Biochemist: The target is an archaeal MIP18 family-like domain-containing protein, possibly just one domain of it, and the binder is a nanobody.

Target sequence: MSEASSAIHRTVARTLRKRKDPHGKSITDPAVLKGVEIDDAGIVELWIRPSNPHCPCCLDDLIDLRGVLKKQRGILACHIEVVGIPQSDRWTAAVNE

Starting nanobody: QVQLQESGGGLVQPGGSLRLSCAASGFTFSDSLMSWVRQAPGEGREWVSYIFRGSSSTYYADSVKGRFTIARDNVKNTLYLLMDSLKSDDTAVYYCARRTSKGPTSPITIGKKVWGQGTQVTVSS

Where is the site?

Structural biologist: It lies mainly on the target's strands, where acidic and hydrophobic side chains mix. All structures and binding outcomes here are computed predictions, not measurements. Numbering is sequential along each chain, with no antibody scheme. Each trial is compared with the parent sequence, the best design so far.

Biochemist: What does Lys113→Arg in CDR3 do?

Structural biologist: It is predicted to be tolerated, without a gain, so lysine stays. Lysine rests against the target's Asp39 and forms a salt bridge with Asp40. Arginine pairs with both, to no apparent benefit.

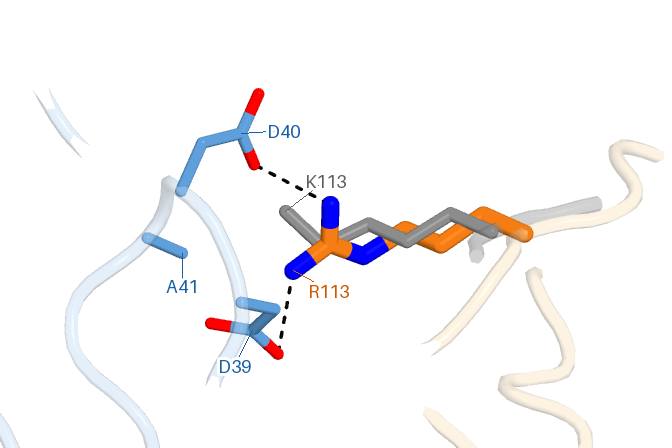
Lys113→Arg, with the old side chain gray, the new one orange, and target Asp39, Asp40 and Ala41 blue. The close-ups each come from a single predicted structure, whose polar contacts are dashed; the text goes by what most predictions agree on, which may be fewer bonds.

Biochemist: And Phe52→Asn with Tyr59→Phe, in CDR2?

Structural biologist: Predicted affinity falls sharply. In the parent sequence, Phe52 lies against the target's Glu45, His79 and Glu81, while Tyr59 hydrogen-bonds to its Cys78 backbone. Losing a ring and a hydroxyl may undo these contacts, but the variant cannot be placed reliably.

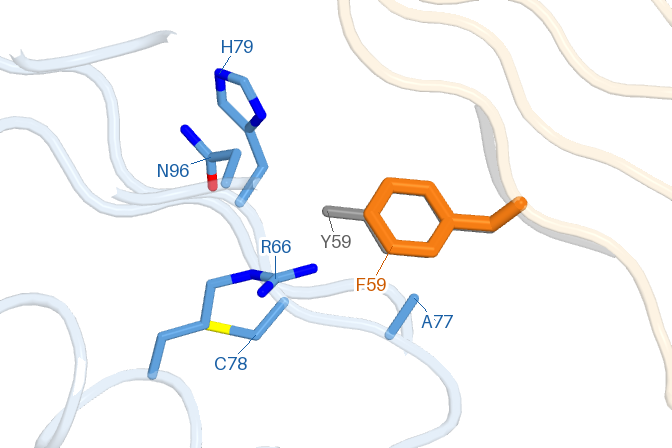
Tyr59→Phe, overlaid on the parent pose, near target Ala77, Cys78 and His79.

Biochemist: What about Ser57→Asp in CDR2, with Pro107→Asp and Gly111→Ala in CDR3?

Structural biologist: They are predicted to weaken binding greatly. Ser57 hydrogen-bonds to the target's His79, Pro107 grazes its Val36, and Gly111 pairs backbones with its Ile38. The new arrangement is uncertain, leaving the loss unexplained.

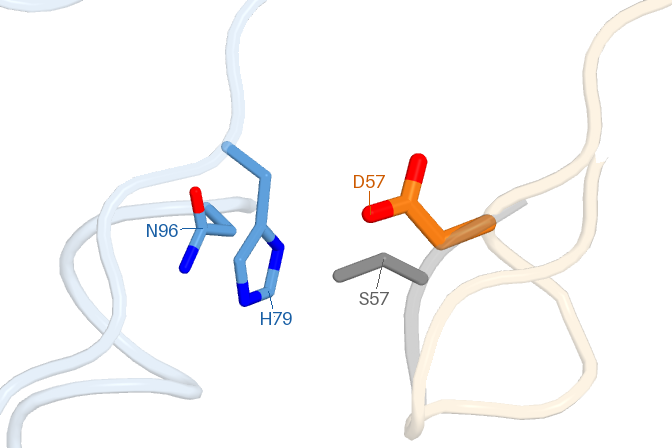
Ser57→Asp near target His79 and Asn96.

Biochemist: How does Leu33→Arg in CDR1 fare with Phe52→Lys and Lys113→Tyr?

Structural biologist: That variant is predicted to bind more weakly and has no dependable pose. Leu33 and Phe52 both touch the target's Glu45. Positive charges might seem suitable there, but may not replace the lost packing.

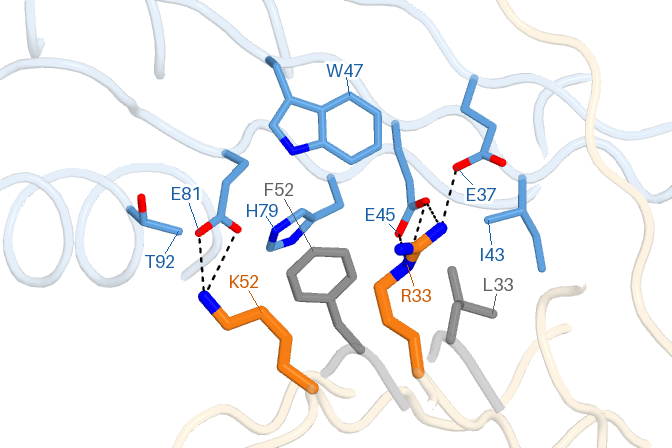
Phe52→Lys and Leu33→Arg near target Glu45, His79 and Glu81.

Biochemist: And Phe52→His with Ile110→Tyr in CDR3?

Structural biologist: The pair is expected to reduce affinity greatly. Ile110 nestles against the target's Met1 and Ile38. Tyrosine may be too bulky there, or histidine too polar to replace Phe52, though the new contacts are unclear.

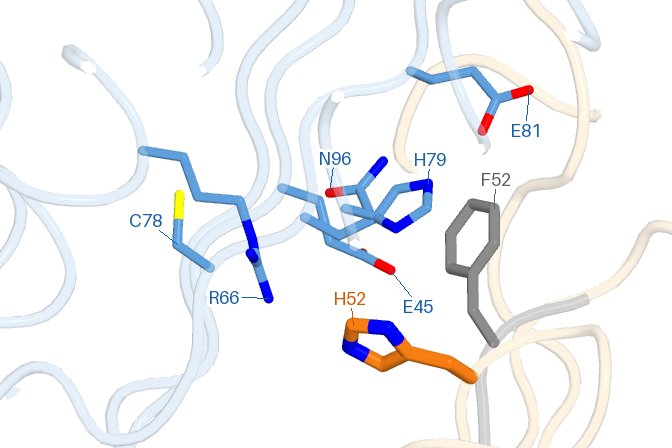
Phe52→His near target Glu45, His79 and Glu81.

Biochemist: What about Ser101→Arg in CDR3?

Structural biologist: Predicted affinity is essentially unchanged, so serine stays. A hydrogen bond to the target's Glu37 becomes a salt bridge, and arginine reaches its Trp47. However, the binder's Pro104 loses contact with target Lys34 and Trp47, perhaps cancelling the gain.

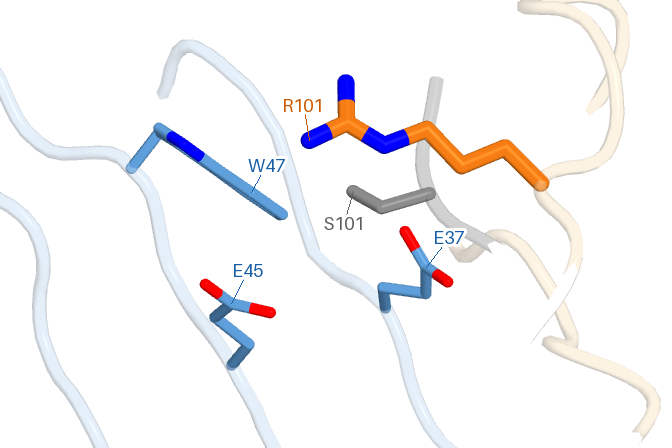
Ser101→Arg near target Glu37, Glu45 and Trp47.

Biochemist: What happens with Phe52→Tyr, Tyr59→Arg and, in CDR3, Arg99→His?

Structural biologist: They are predicted to be very damaging. Arg99 forms salt bridges with the target's Asp39 and Glu45 and a hydrogen bond to its Ile43 backbone. Histidine, shorter and mostly neutral, probably cannot do likewise, but no reliable pose emerges and the other mutations may contribute.

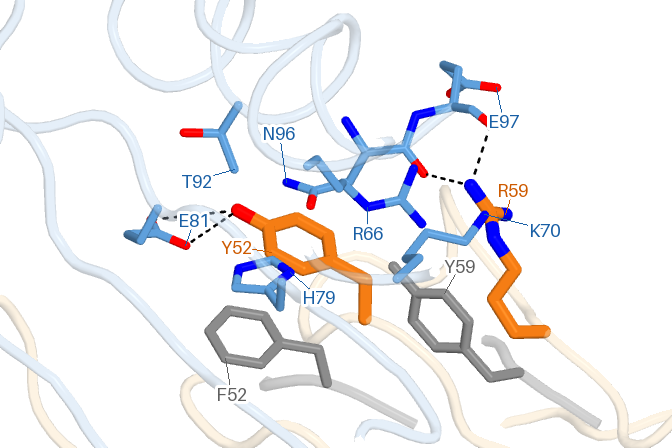
Phe52→Tyr and Tyr59→Arg near target Arg66, His79 and Glu81.

Biochemist: And Arg53→Tyr in CDR2, with Arg99→Gln and Lys113→Arg?

Structural biologist: Predicted affinity drops steeply. Arg53 and Arg99 both pair with the target's Glu45, so neutral replacements plausibly leave that acid without partners. Where they would sit is uncertain.

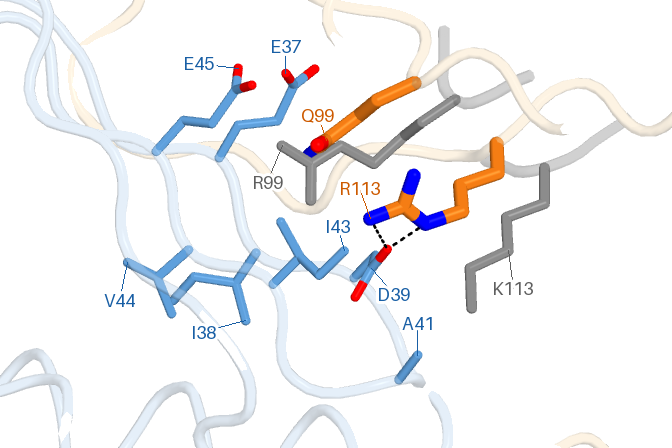
Arg99→Gln and Lys113→Arg near target Glu37, Asp39 and Glu45.

Biochemist: What does Lys113→Tyr do alone?

Structural biologist: It is predicted to strengthen binding and becomes the first mutation carried forward. The salt bridge to the target's Asp40 goes, but tyrosine both lies against and hydrogen-bonds to its Asp39. The binder's Arg99 also gains a salt bridge to target Glu37. These gains may outweigh some packing lost at target Ile38 and Ile43.

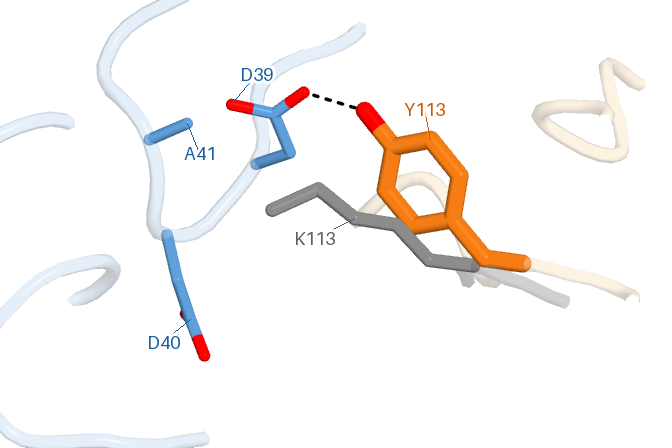
Lys113→Tyr near target Asp39, Asp40 and Ala41.

Biochemist: From there, what about Phe29→Val in CDR1, Ile110→Val and Tyr113→Arg?

Structural biologist: Predicted affinity falls. Position 29 makes no lasting target contact either way. Val110 keeps the contacts with target Met1 and Ile38 and adds Ser5, while Arg113 pairs with target Asp39 and Asp40. Since arginine only matches lysine in the earlier trial, losing tyrosine is a plausible cause.

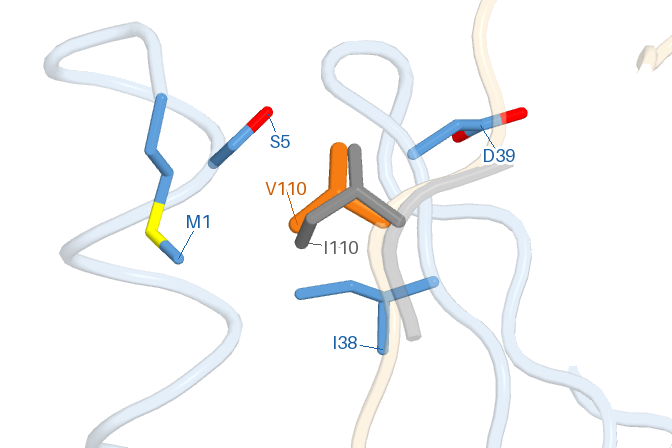
Ile110→Val near target Met1, Ser5 and Ile38.

Biochemist: And Arg99→Ser by itself?

Structural biologist: The variant is predicted to bind far more weakly, with no settled pose. Arg99 now links the target's Glu37, Asp39 and Glu45. Serine has neither the reach nor the charge, which suggests that arginine anchors this acidic cluster.

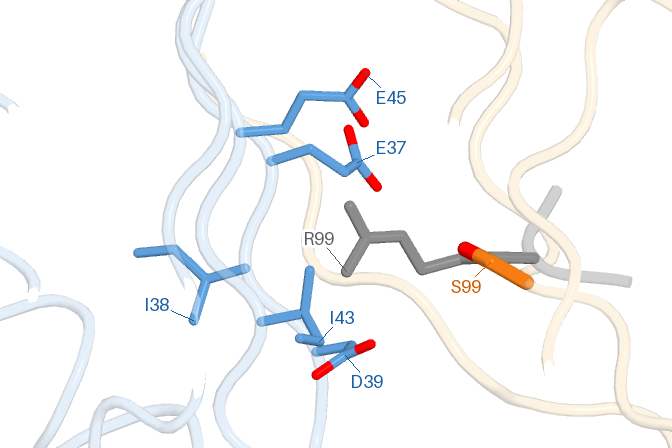
Arg99→Ser near target Glu37, Asp39 and Glu45.

Biochemist: How about Leu33→Gly with Ser106→Gly in CDR3?

Structural biologist: The pair is expected to enhance affinity, and both join the parent sequence. Position 33 gives up its contact with target Glu45, while Gly106 brushes target Gly35 as well as Lys34. The binder's Arg99 and Ile108 gain packing against target Ile43 and Ile38, respectively. Extra room or flexibility may let CDR3 settle, though neither glycine is tried alone.

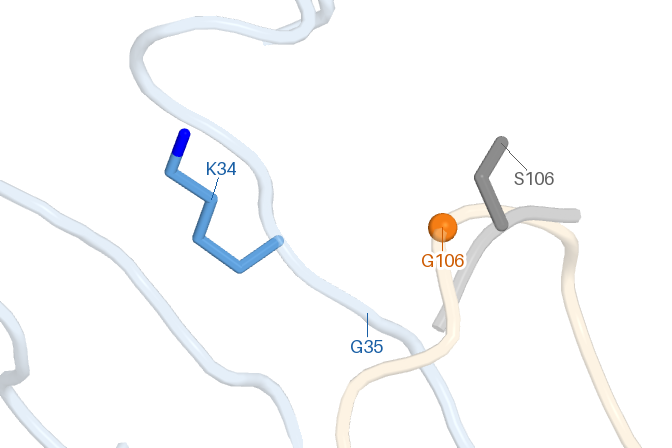
Ser106→Gly near target Lys34 and Gly35.

Biochemist: What does Arg99→Ser do in this background?

Structural biologist: Again, predicted affinity falls sharply. Besides its salt bridges, arginine here hydrogen-bonds to the target backbone at Ile38 and Ile43. Serine gives no trustworthy pose, so the glycines apparently cannot compensate.

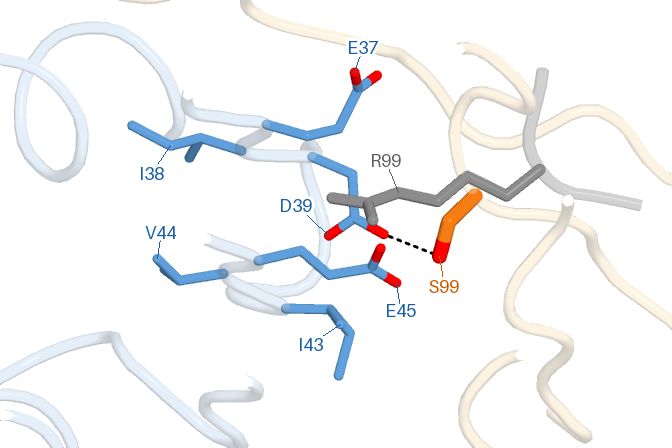
Arg99→Ser near target Glu37, Ile38, Asp39, Ile43 and Glu45.

Biochemist: And Tyr59→Met, Arg99→Lys and Ile110→Thr?

Structural biologist: They are predicted to weaken binding severely, and the new contacts are unresolved. Lysine keeps the charge but lacks arginine's broad fan of hydrogen-bond donors. Packing may also suffer where Tyr59 meets target Leu76 and Ala77, and where Ile110 meets target Met1 and Ile38.

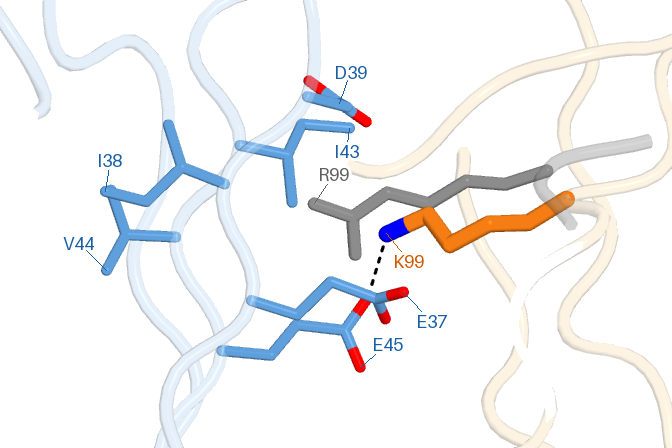
Arg99→Lys near target Glu37, Asp39 and Glu45.

Biochemist: What do Ser57→Asp, Pro107→Asp and Gly111→Ala do in the current parent sequence?

Structural biologist: Here they are predicted to be advantageous, and all are kept. Asp57 retains the hydrogen bond to target His79, presses against His79 and Asn96, and gains a salt bridge to target Arg66. Ala111 keeps the backbone bond to target Ile38 and adds packing against Glu37. Asp107 only skims target Gly35 and Val36.

The same mutations are predicted to be very damaging in the starting nanobody, so their effect depends on some combination of the binder's Gly33, Gly106 and Tyr113. The contacts do not reveal how.

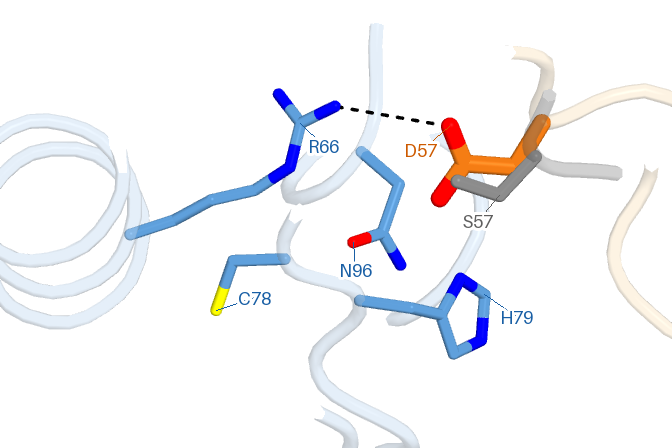
Ser57→Asp near target Arg66, His79 and Asn96.

Biochemist: What about Arg99→Ser, Ile110→Tyr and Tyr113→Val?

Structural biologist: Much weaker binding is predicted, with no clear placement. Losing Arg99 could suffice, judging by the single mutations. Valine also lacks the hydroxyl that tyrosine offers the target's Asp39.

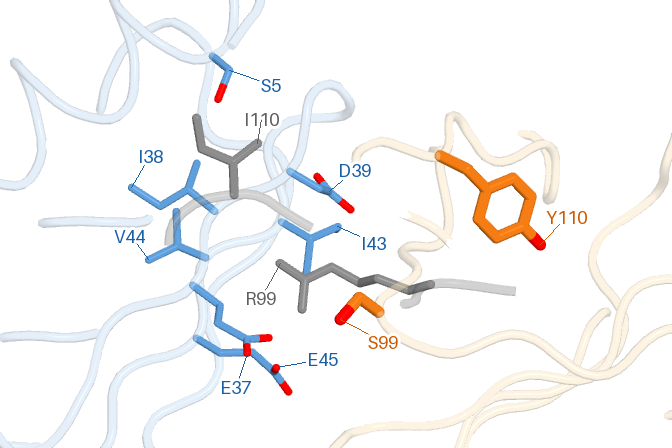
Arg99→Ser and Ile110→Tyr near target Glu37, Ile38, Asp39 and Glu45.

Biochemist: And Asp107→Ile with Tyr113→Glu?

Structural biologist: These are expected to reduce affinity greatly. Asp107 has little target contact to lose, whereas glutamate would replace a partner of target Asp39 with a like charge. Repulsion is plausible, but the pose is too uncertain to confirm it.

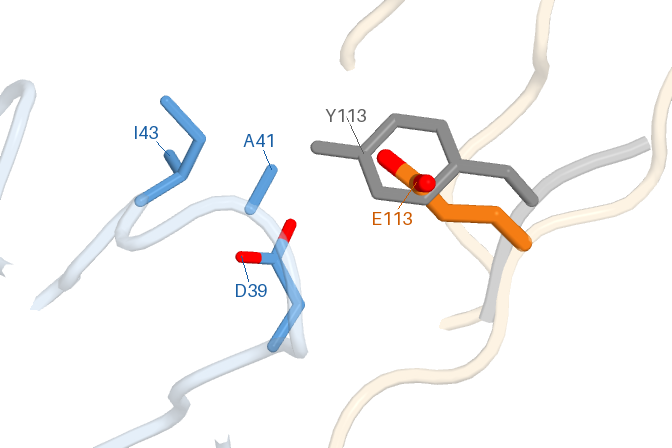
Tyr113→Glu near target Asp39, Ala41 and Ile43.

Biochemist: How do Arg99→Ser, Ile110→Tyr and Tyr113→Pro fare?

Structural biologist: Predicted affinity plunges, and the interface is undefined. The target's Asp39 loses both its arginine and tyrosine partners, and proline may also distort CDR3.

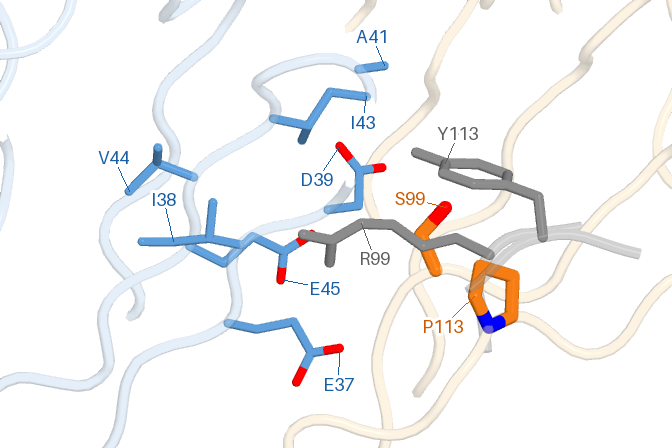
Arg99→Ser and Tyr113→Pro near target Glu37, Asp39 and Glu45.

Biochemist: And Phe52→Ala with Ala111→Tyr?

Structural biologist: The pair is predicted to be highly damaging. Phe52 now covers the target's Ile43, Ala77 and His79, which alanine could hardly do. Tyrosine at 111 might crowd the backbone pairing with target Ile38. Without a reliable pose, both remain inferences.

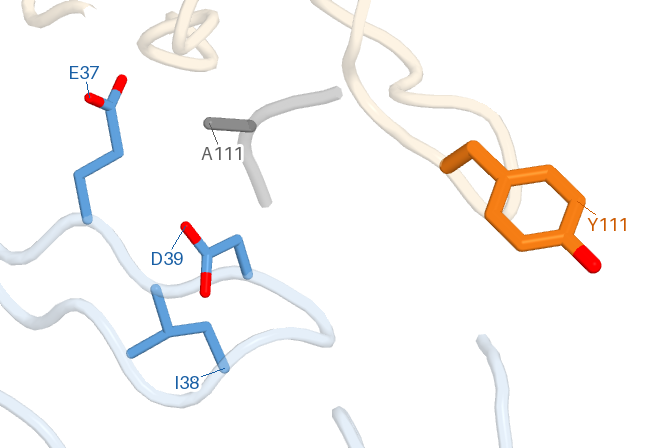
Ala111→Tyr, overlaid on the parent pose, near target Glu37, Ile38 and Asp39.

Biochemist: Which design is best overall?

Structural biologist: The one carrying Leu33→Gly, Ser57→Asp, Ser106→Gly, Pro107→Asp, Gly111→Ala and Lys113→Tyr. It is predicted to bind far more tightly than the starting nanobody, with a confidently modelled interface.

Its sequence: QVQLQESGGGLVQPGGSLRLSCAASGFTFSDSGMSWVRQAPGEGREWVSYIFRGSSDTYYADSVKGRFTIARDNVKNTLYLLMDSLKSDDTAVYYCARRTSKGPTGDITIAKYVWGQGTQVTVSS

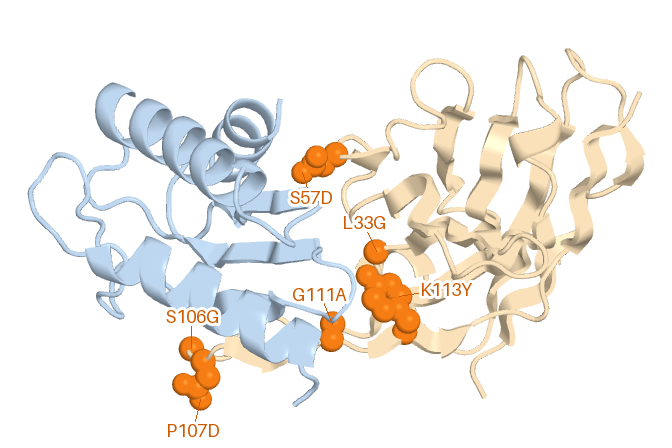
The final complex, with the target pale blue, the binder pale orange and the mutated side chains as orange spheres.

Biochemist: So what does this target want from a binder?

Structural biologist: The predictions favor arginine at binder position 99, spanning the target's Glu37, Asp39 and Glu45, with the binder's Arg53 in support. They favor CDR3 backbone pairing from positions 106, 109 and 111 to the target strand from Lys34 to Ile38, with hydrophobic Ile108 and Ile110 of the binder packed alongside. At 113, tyrosine suits target Asp39 better than a positive charge does.

In CDR2, they favor keeping aromatic Phe52 and Tyr59 over the patch around target Ala77. Aspartate at 57, facing target Arg66, and small residues at 33, 106 and 111 are supported only in combination. They argue against replacing Arg99 and, less certainly because those mutations come in groups, against replacing Phe52, adding bulk at 110 or 111, or putting an acid at 113.